An arginine on a β-strand, just past a short cysteine-valine-threonine loop, is the landmark of this site on the PTS glucose/sucrose transporter subunit IIB from Actinomycetes. The binder is an antibody Fv. Every structure described here, and every gain, loss or neutral result, comes from computation rather than measurement.

Target sequence: MTTAQPAPPYPGDKYQATAAVLRDLLGGSGNITALEHCVTRLRLSLTERSLVNDTALRDHPAVLGVLERDTFQIIVGPAAVAPLTAALRHLLGPDADS

Starting antibody: VH: QVQLQESGPGLVKPSETLSLTCTVSGFSISGYDWHWVRQAPGKGLEWLGVIIDDGESFYNTPFTSRLTISVDTSKNQFSLKLSSVTAADTAVYYCARSGGPYFDHWGQGTLVTVSS VL: EIVLTQSPDFQSVTPKEKVTITCRASQSVLNDLHWYQQKPDQSPKLLIKHATQSVSGIPSRFSGSGSGTDFTLTINSLEAEDAATYYCQQTYGESMTFGQGTKLEIK

Folding the sequences together gives this model.
Amino acid sequence: MTTAQPAPPYPGDKYQATAAVLRDLLGGSGNITALEHCVTRLRLSLTERSLVNDTALRDHPAVLGVLERDTFQIIVGPAAVAPLTAALRHLLGPDADS
Amino acid sequence: QVQLQESGPGLVKPSETLSLTCTVSGFSISGYDWHWVRQAPGKGLEWLGVIIDDGESFYNTPFTSRLTISVDTSKNQFSLKLSSVTAADTAVYYCARSGGPYFDHWGQGTLVTVSS
Amino acid sequence: EIVLTQSPDFQSVTPKEKVTITCRASQSVLNDLHWYQQKPDQSPKLLIKHATQSVSGIPSRFSGSGSGTDFTLTINSLEAEDAATYYCQQTYGESMTFGQGTKLEIK
Repeated sequence: MTTAQPAPPYPGDKYQATAAVLRDLLGGSGNITALEHCVTRLRLSLTERSLVNDTALRDHPAVLGVLERDTFQIIVGPAAVAPLTAALRHLLGPDADS
Repeated sequence: QVQLQESGPGLVKPSETLSLTCTVSGFSISGYDWHWVRQAPGKGLEWLGVIIDDGESFYNTPFTSRLTISVDTSKNQFSLKLSSVTAADTAVYYCARSGGPYFDHWGQGTLVTVSS
Repeated sequence: EIVLTQSPDFQSVTPKEKVTITCRASQSVLNDLHWYQQKPDQSPKLLIKHATQSVSGIPSRFSGSGSGTDFTLTINSLEAEDAATYYCQQTYGESMTFGQGTKLEIK
């Protein structure tokens, strides 16, 4: 009987694909300096707001809305928010952790 | 500095509606999520529900038929109504804020007793 | 519903000891697991966020580890002021849940 190390938790392939698209629409990995989530929203800190492709972002099927308060916030809904955040963190690497 | 304070009647009769208000000071209610949590005497914490920035509410499953959470942004307040209460609803009720998914600010809590 | 089971329910501890508290989730919550301290007659206070991340103003003797389903809160060199009840919380699911609590008392 082999004893395998459990793999780190990983979100499904659809969340990884969505995260890659959102990362590009937000101006790429270098533009995102912090990432967190709320109940329905991604919360991001951006270096350069003008790099965001606003039209494509708001039109993306996973994006239910965009809010700009103290952070840049993308509404993705209560089911998607946690796995999508994990997928996006995976793409960005550890330096994006706030 | 963000402060949360619960207010409302401390005694509610069985079958009536428990009504509480959380007043938020030192910060705007917009841009964050606002929760109600309760703790029966000597017991653990129980999440009741949340109201988010757009006014939408999400409730813990056992409470979906009895619980309403609402917000009044002009007063910087959000509220809880829990209908048809019984002795099992006796608890300390907390309001809380989440900036990330975790609760970074809590009210002081208010004891509500359900008794004849 | 995601159930969080803490161990132990209660522990009597001596100052300066290393204390560990575990939290097991009924399904993976990734790193959406947070720890709170509640002293008697007080509101809960956030200690650790996202399983392992420190919180400003919290003493460095508190640390967290784990991911997925198995999580640990560690108090290195317990202080008398750490007598409290500790709760884990998951925020991965649509309904947030707390563990049942672990009460620490000082001998």

Numbering runs sequentially along each chain. At the outset, that arginine, target R41, forms a salt bridge with heavy-chain D33, while the light chain lies against target E36, H37 and the stretch from P78 to A86. Each mutant is made from the baseline, the best design so far, and compared with it.

## Mutant 1: heavy-chain 33 and 52

With heavy-chain D33→E and I52→L, computed binding goes down. In CDR-H1, D33 pairs with target R41 and hydrogen-bonds to the backbone of target V39; in CDR-H2, I52 rests against target V39 and T40. Both replacements preserve chemical character but alter shape, by lengthening the acid or moving the branch point. The mutant has no reliable pose, so its new contacts are unknown.

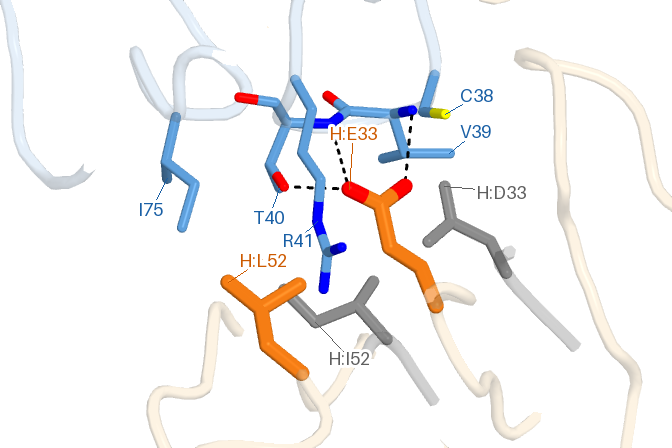
Heavy-chain D33→E and I52→L, with old side chains in gray, new ones in orange, and target residues including V39, T40 and R41 in blue. These views use one predicted model apiece and draw its polar contacts as dashes; a bond that most other predictions lack is treated as absent in the text.

## Mutant 2: heavy-chain 33 and 58

Heavy-chain D33→A with F58→I is predicted to be severely damaging. Alanine lacks the carboxylate that engages target R41, and isoleucine removes the CDR-H2 ring lying on target T40 and P78. Either loss could explain why no convincing complex emerges.

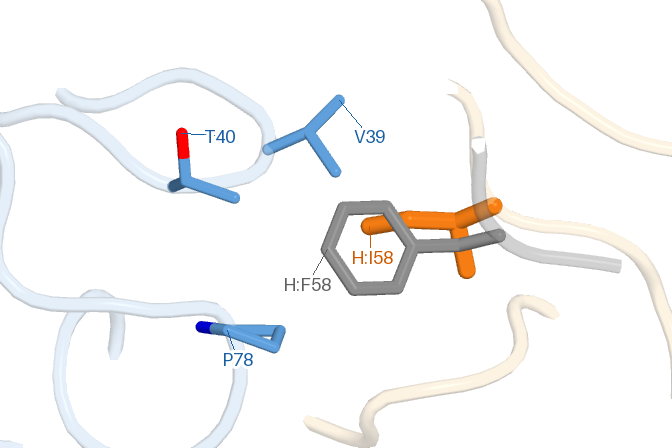
Heavy-chain F58→I beside target V39, T40 and P78.

## Mutant 3: heavy-chain 101, light-chain 92

The combination of heavy-chain P101→F and light-chain Y92→S scores far below the baseline. The CDR-H3 proline sits against target E36 and H37, and the CDR-L3 tyrosine covers the target helix at A82 and P83. Phenylalanine may crowd the first patch or serine may uncover the second, but the pose is too uncertain to tell.

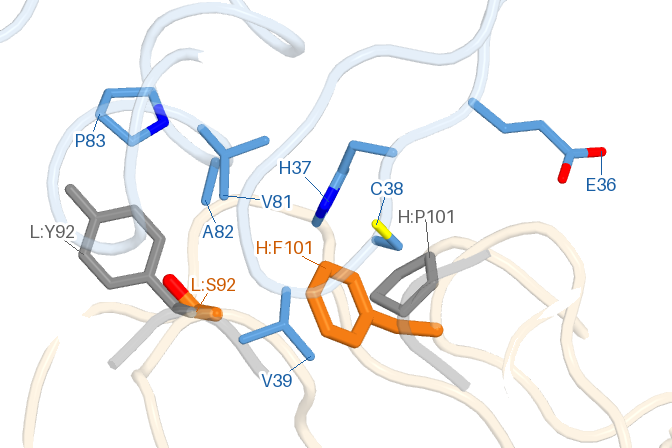
Heavy-chain P101→F and light-chain Y92→S with target E36, H37, A82 and P83.

## Mutant 4: heavy-chain 101, light-chain 32

After heavy-chain P101→T and light-chain D32→Y, the modelled interface improves. Threonine touches target V39, whereas proline lies on E36 and H37. In CDR-L1, tyrosine keeps the aspartate's hydrogen bond and packing with target H37 and also reaches A82, as suits a large ring with a polar tip.

The whole pose shifts. Heavy-chain D33 gains packing against target C38 and T40 and a hydrogen bond to T40. Heavy-chain V50 and I52 leave target V39, and light-chain H50 loses its hydrogen bond to target E36. Neither replacement can be credited alone, and both enter the baseline.

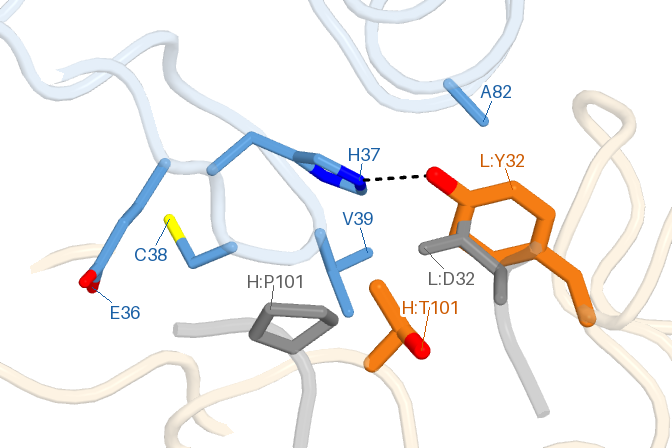
Light-chain D32→Y and heavy-chain P101→T near target H37, V39 and A82.

## Mutant 5: heavy-chain 52

Heavy-chain I52→L alone is expected to hurt greatly. In the shifted pose, isoleucine fits among target T40, R41 and I75; with leucine, the antibody cannot be placed reliably. Since the two side chains are isomers, shape probably matters more here than hydrophobicity.

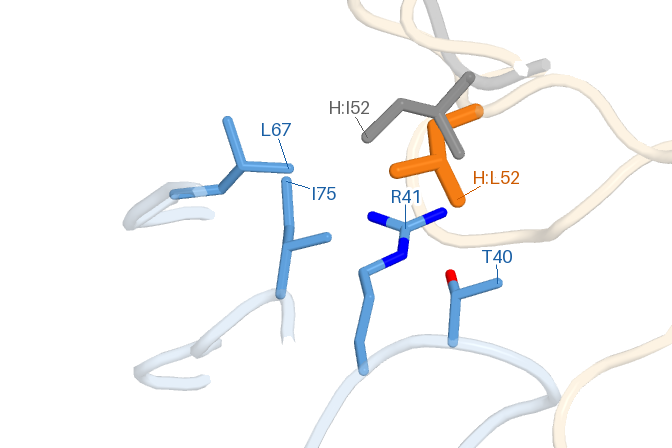
Heavy-chain I52→L among target T40, R41, L67 and I75.

## Mutant 6: heavy-chain 100

Computed binding goes up with heavy-chain G100→S. The CDR-H3 glycine only grazes target H37, C38 and V39, whereas serine makes a backbone-to-backbone hydrogen bond with V39. Its side chain may act indirectly, restricting a flexible loop to a suitable conformation. The serine is carried forward.

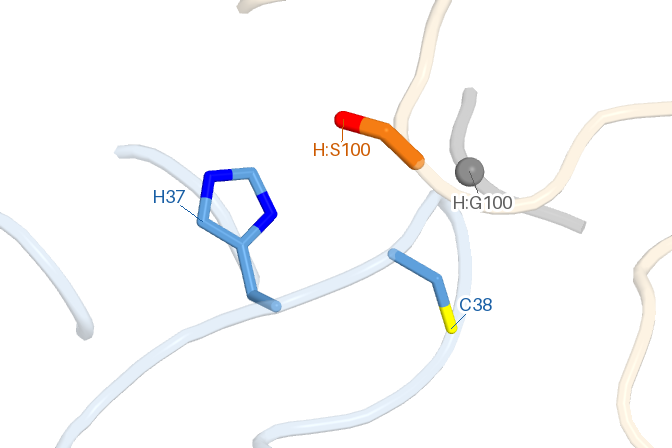
Heavy-chain G100→S next to target H37 and C38.

## Mutant 7: heavy-chain 31 and 33

Heavy-chain G31→W and D33→Y make the modelled interface deteriorate sharply. The backbone of G31 hydrogen-bonds to target R43, while D33 engages the target from C38 to R41. Two bulky rings may not fit here, and tyrosine cannot supply the salt bridge. No dependable pose is available to separate these explanations.

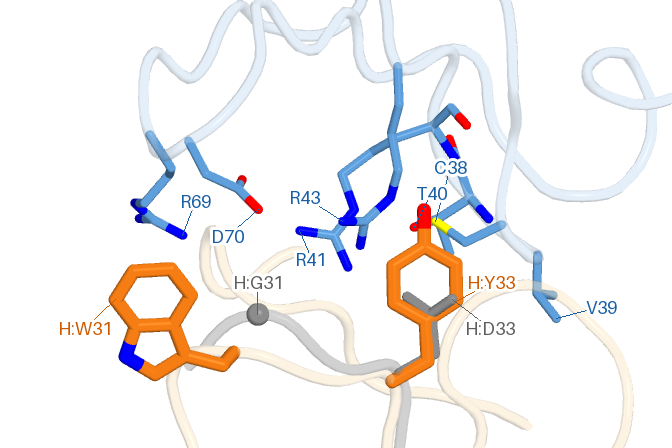
Heavy-chain G31→W and D33→Y laid onto the baseline pose, near target V39, T40, R41 and R43.

## Mutant 8: heavy-chain 33, light-chain 32

Pairing heavy-chain D33→T with light-chain Y32→S sends computed binding far down. Both new side chains can hydrogen-bond, but threonine offers target R41 no charge, and serine is probably too short to span target H37 and A82 as tyrosine does. The mutant's placement is unresolved.

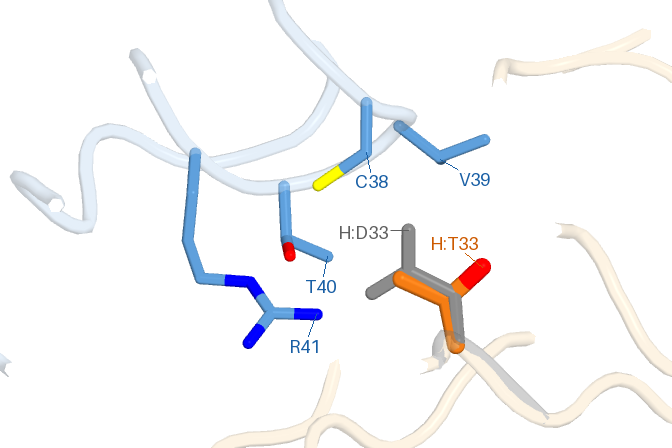
Heavy-chain D33→T overlaid on the baseline pose, with target C38 through R41.

## Mutant 9: heavy-chain 33, light-chain 92

Heavy-chain D33→I and light-chain Y92→M are together predicted to be highly damaging. Isoleucine cannot reproduce the aspartate's polar bonds to target V39, T40 and R41, and methionine puts a flexible chain in place of the flat ring on target A82 and P83. No credible complex results, and either replacement may be responsible.

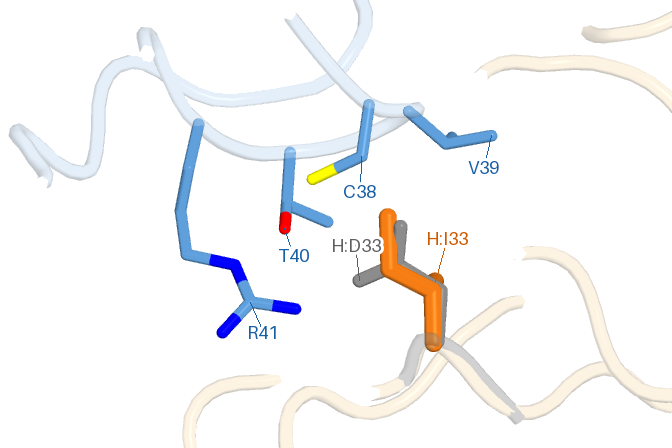
Heavy-chain D33→I superimposed on the baseline pose, beside target C38 through R41.

## Mutant 10: heavy-chain 52

Heavy-chain I52→L, now on the baseline containing heavy-chain S100, again scores far lower. Isoleucine's fit against target T40, R41 and I75 gives way to an uncertain pose, so the CDR-H3 serine does not rescue leucine.

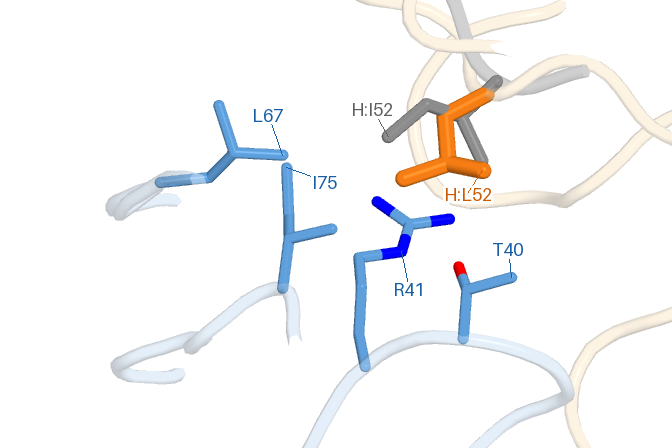
Heavy-chain I52→L with target T40, R41, L67 and I75.

## Mutant 11: heavy-chain 33 and 101

Heavy-chain D33→A with the reversion T101→P is expected to hurt badly. Alanine gives up the aspartate's salt bridge and hydrogen bonds, while proline displaces the threonine that touches target V39. The new contacts cannot be assigned, though the result is consistent with a need for aspartate opposite target R41.

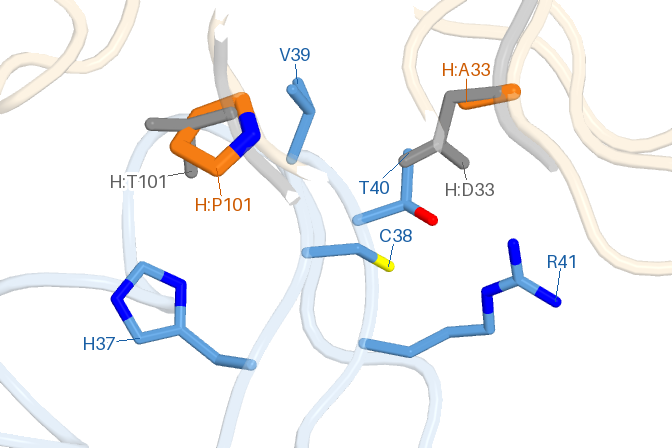
Heavy-chain D33→A and T101→P laid onto the baseline pose, along target H37 through R41.

## Mutant 12: heavy-chain 52, light-chain 93

Computed binding goes down steeply with heavy-chain I52→L and light-chain G93→S. The isoleucine is seated on target T40, R41 and I75, while the glycine merely brushes target P78. Leucine alone is enough to leave the pose undefined, as it is here, so little can be learned about the serine.

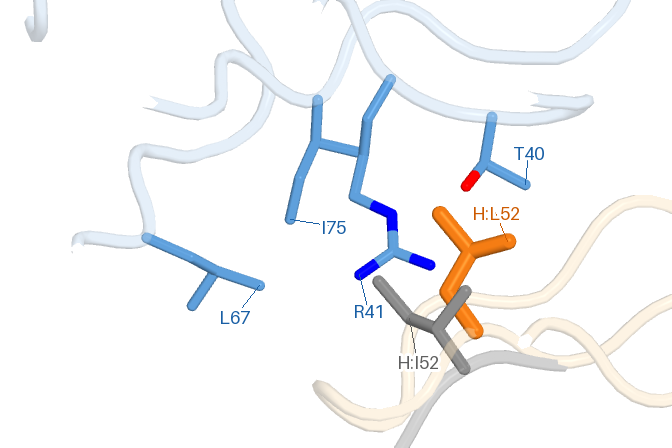
Heavy-chain I52→L overlaid on the baseline pose, among target T40, R41, L67 and I75.

## Mutant 13: heavy-chain 52 and 56

Heavy-chain I52→T with E56→I is predicted to be advantageous. Threonine retains isoleucine's contacts with target T40, R41 and I75, perhaps because both branch at the β-carbon, unlike leucine. At position 56, a glutamate that scarcely reaches target L64 and I75 becomes an isoleucine resting on I75, a plausible match for this nonpolar patch.

Heavy-chain S30 also gains a hydrogen bond to target R69, and heavy-chain D53 a salt bridge to target R41, while heavy-chain D33 loses its packing against target C38 and V39. The two replacements join the baseline, their separate contributions unknown.

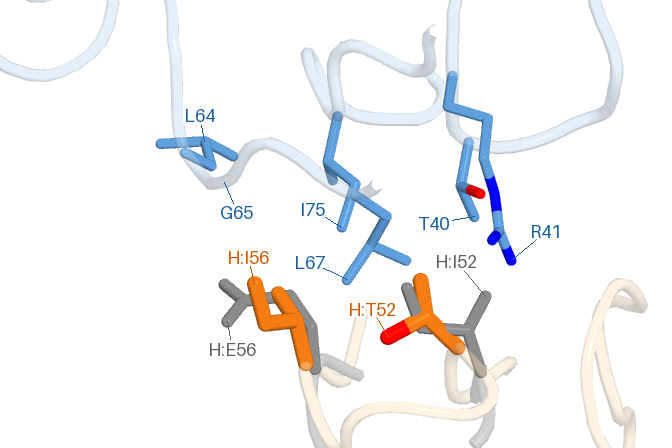
Heavy-chain I52→T and E56→I facing target T40, R41, L64 and I75.

## Mutant 14: heavy-chain 33 and 98

The modelled interface deteriorates greatly with heavy-chain D33→M and S98→M. Methionine cannot stand in for a carboxylate bonded to target V39, T40 and R41. The small serine lies just within reach of target V39, where a longer side chain might add crowding, although there is no trustworthy pose to confirm it.

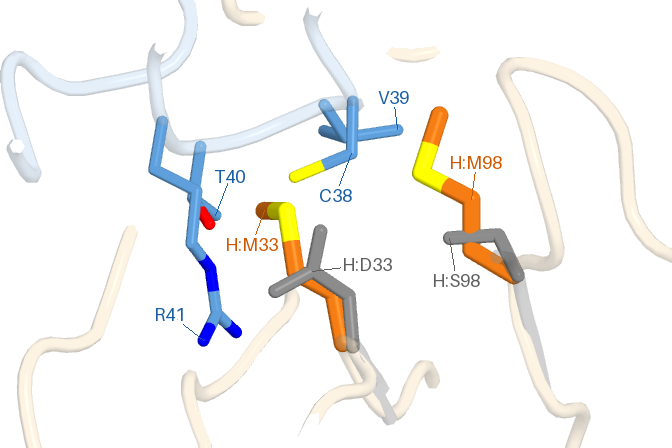
Heavy-chain D33→M and S98→M superimposed on the baseline pose, near target C38 through R41.

## Mutant 15: heavy-chain 32

Heavy-chain Y32→E is predicted to be tolerated, scoring about level with the baseline. Both residues hydrogen-bond to target R41 through their backbone, which probably explains the indifference to the side chain. The bond from heavy-chain S30 to target R69 disappears at little apparent cost. The baseline keeps tyrosine.

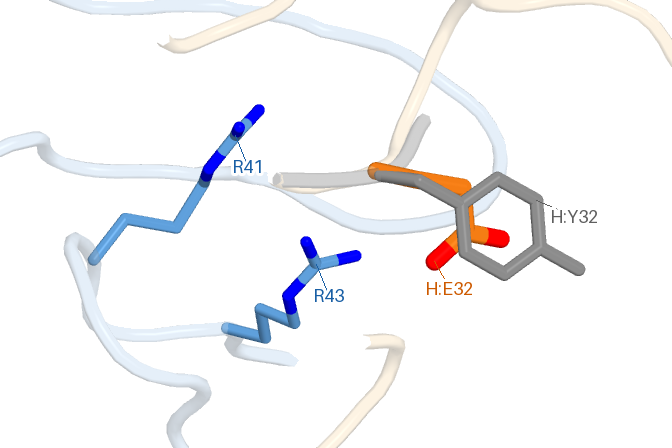
Heavy-chain Y32→E beside target R41 and R43.

## Mutant 16: heavy-chain 58

With heavy-chain F58→D, the design scores far below the baseline. Phenylalanine spreads over target T40, L64, I75, G77 and P78, whereas the aspartate mutant finds no reliable pose. A short, charged group would probably cover little of this largely nonpolar surface and be costly to strip of water.

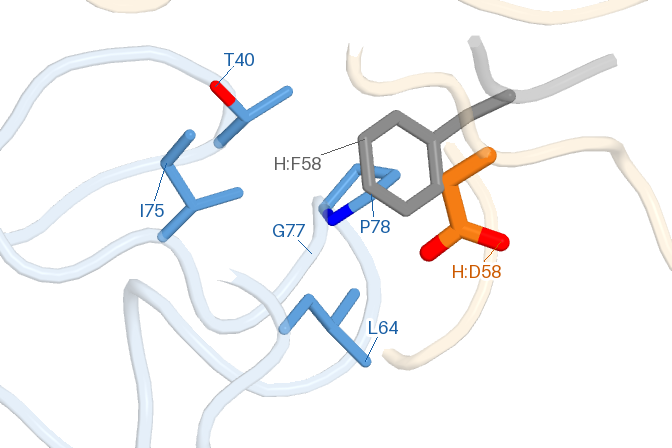
Heavy-chain F58→D against target T40, L64, I75, G77 and P78.

## Mutant 17: heavy-chain 52

Heavy-chain T52→Y is expected to hurt severely. Tyrosine keeps contact with target R41 but trades T40 and I75 for L67 and hydrogen bonds to R43 and Q73. Heavy-chain D54 gains a salt bridge to target R41, and heavy-chain D33 again touches target C38. However, heavy-chain S30, G31 and Y32 lose their hydrogen bonds to target R69, R43 and R41, respectively. The large ring seems to make its own contacts at the expense of CDR-H1.

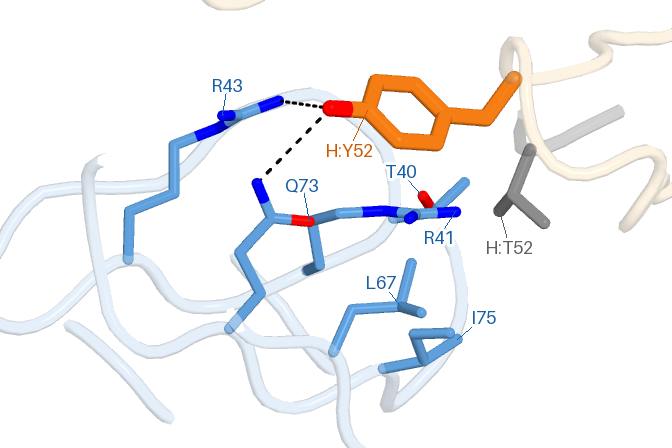
Heavy-chain T52→Y with target R41, R43, L67 and Q73.

## What the target asks of a binder

Mutant 13 is the best design overall and scores far above the start in predicted binding. It carries heavy-chain I52→T, E56→I, G100→S and P101→T, with light-chain D32→Y.

Final antibody: VH: QVQLQESGPGLVKPSETLSLTCTVSGFSISGYDWHWVRQAPGKGLEWLGVITDDGISFYNTPFTSRLTISVDTSKNQFSLKLSSVTAADTAVYYCARSGSTYFDHWGQGTLVTVSS VL: EIVLTQSPDFQSVTPKEKVTITCRASQSVLNYLHWYQQKPDQSPKLLIKHATQSVSGIPSRFSGSGSGTDFTLTINSLEAEDAATYYCQQTYGESMTFGQGTKLEIK

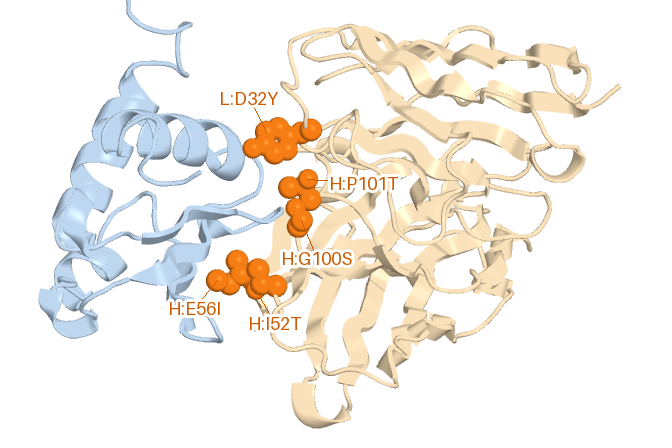
The final complex, with the target in pale blue, the antibody in pale orange and side chains that differ from the start as orange spheres.

The predictions favor a polar center built around target R41. Heavy-chain D33 pairs with that arginine while hydrogen-bonding to target V39 and T40, and heavy-chain D53 links target R41 and R69. Every mutant lacking heavy-chain D33 scores lower, although each also carries a second replacement.

Around this center, they favor a compact β-branched residue at heavy-chain 52, an aromatic ring at heavy-chain 58, and serine over glycine at heavy-chain 100. Nonpolar heavy-chain I56 on target I75, heavy-chain T101 on target V39, and light-chain Y32 across target H37 and A82 each have support only as part of a pair. Light-chain Y92 on the target helix appears worth keeping, with the same caveat.

The predictions argue against removing the central aspartate, putting leucine or tyrosine at heavy-chain 52, placing a short acid on the nonpolar patch around target I75, or gaining side-chain contacts at the cost of the backbone hydrogen bonds between CDR-H1 and the target's arginines.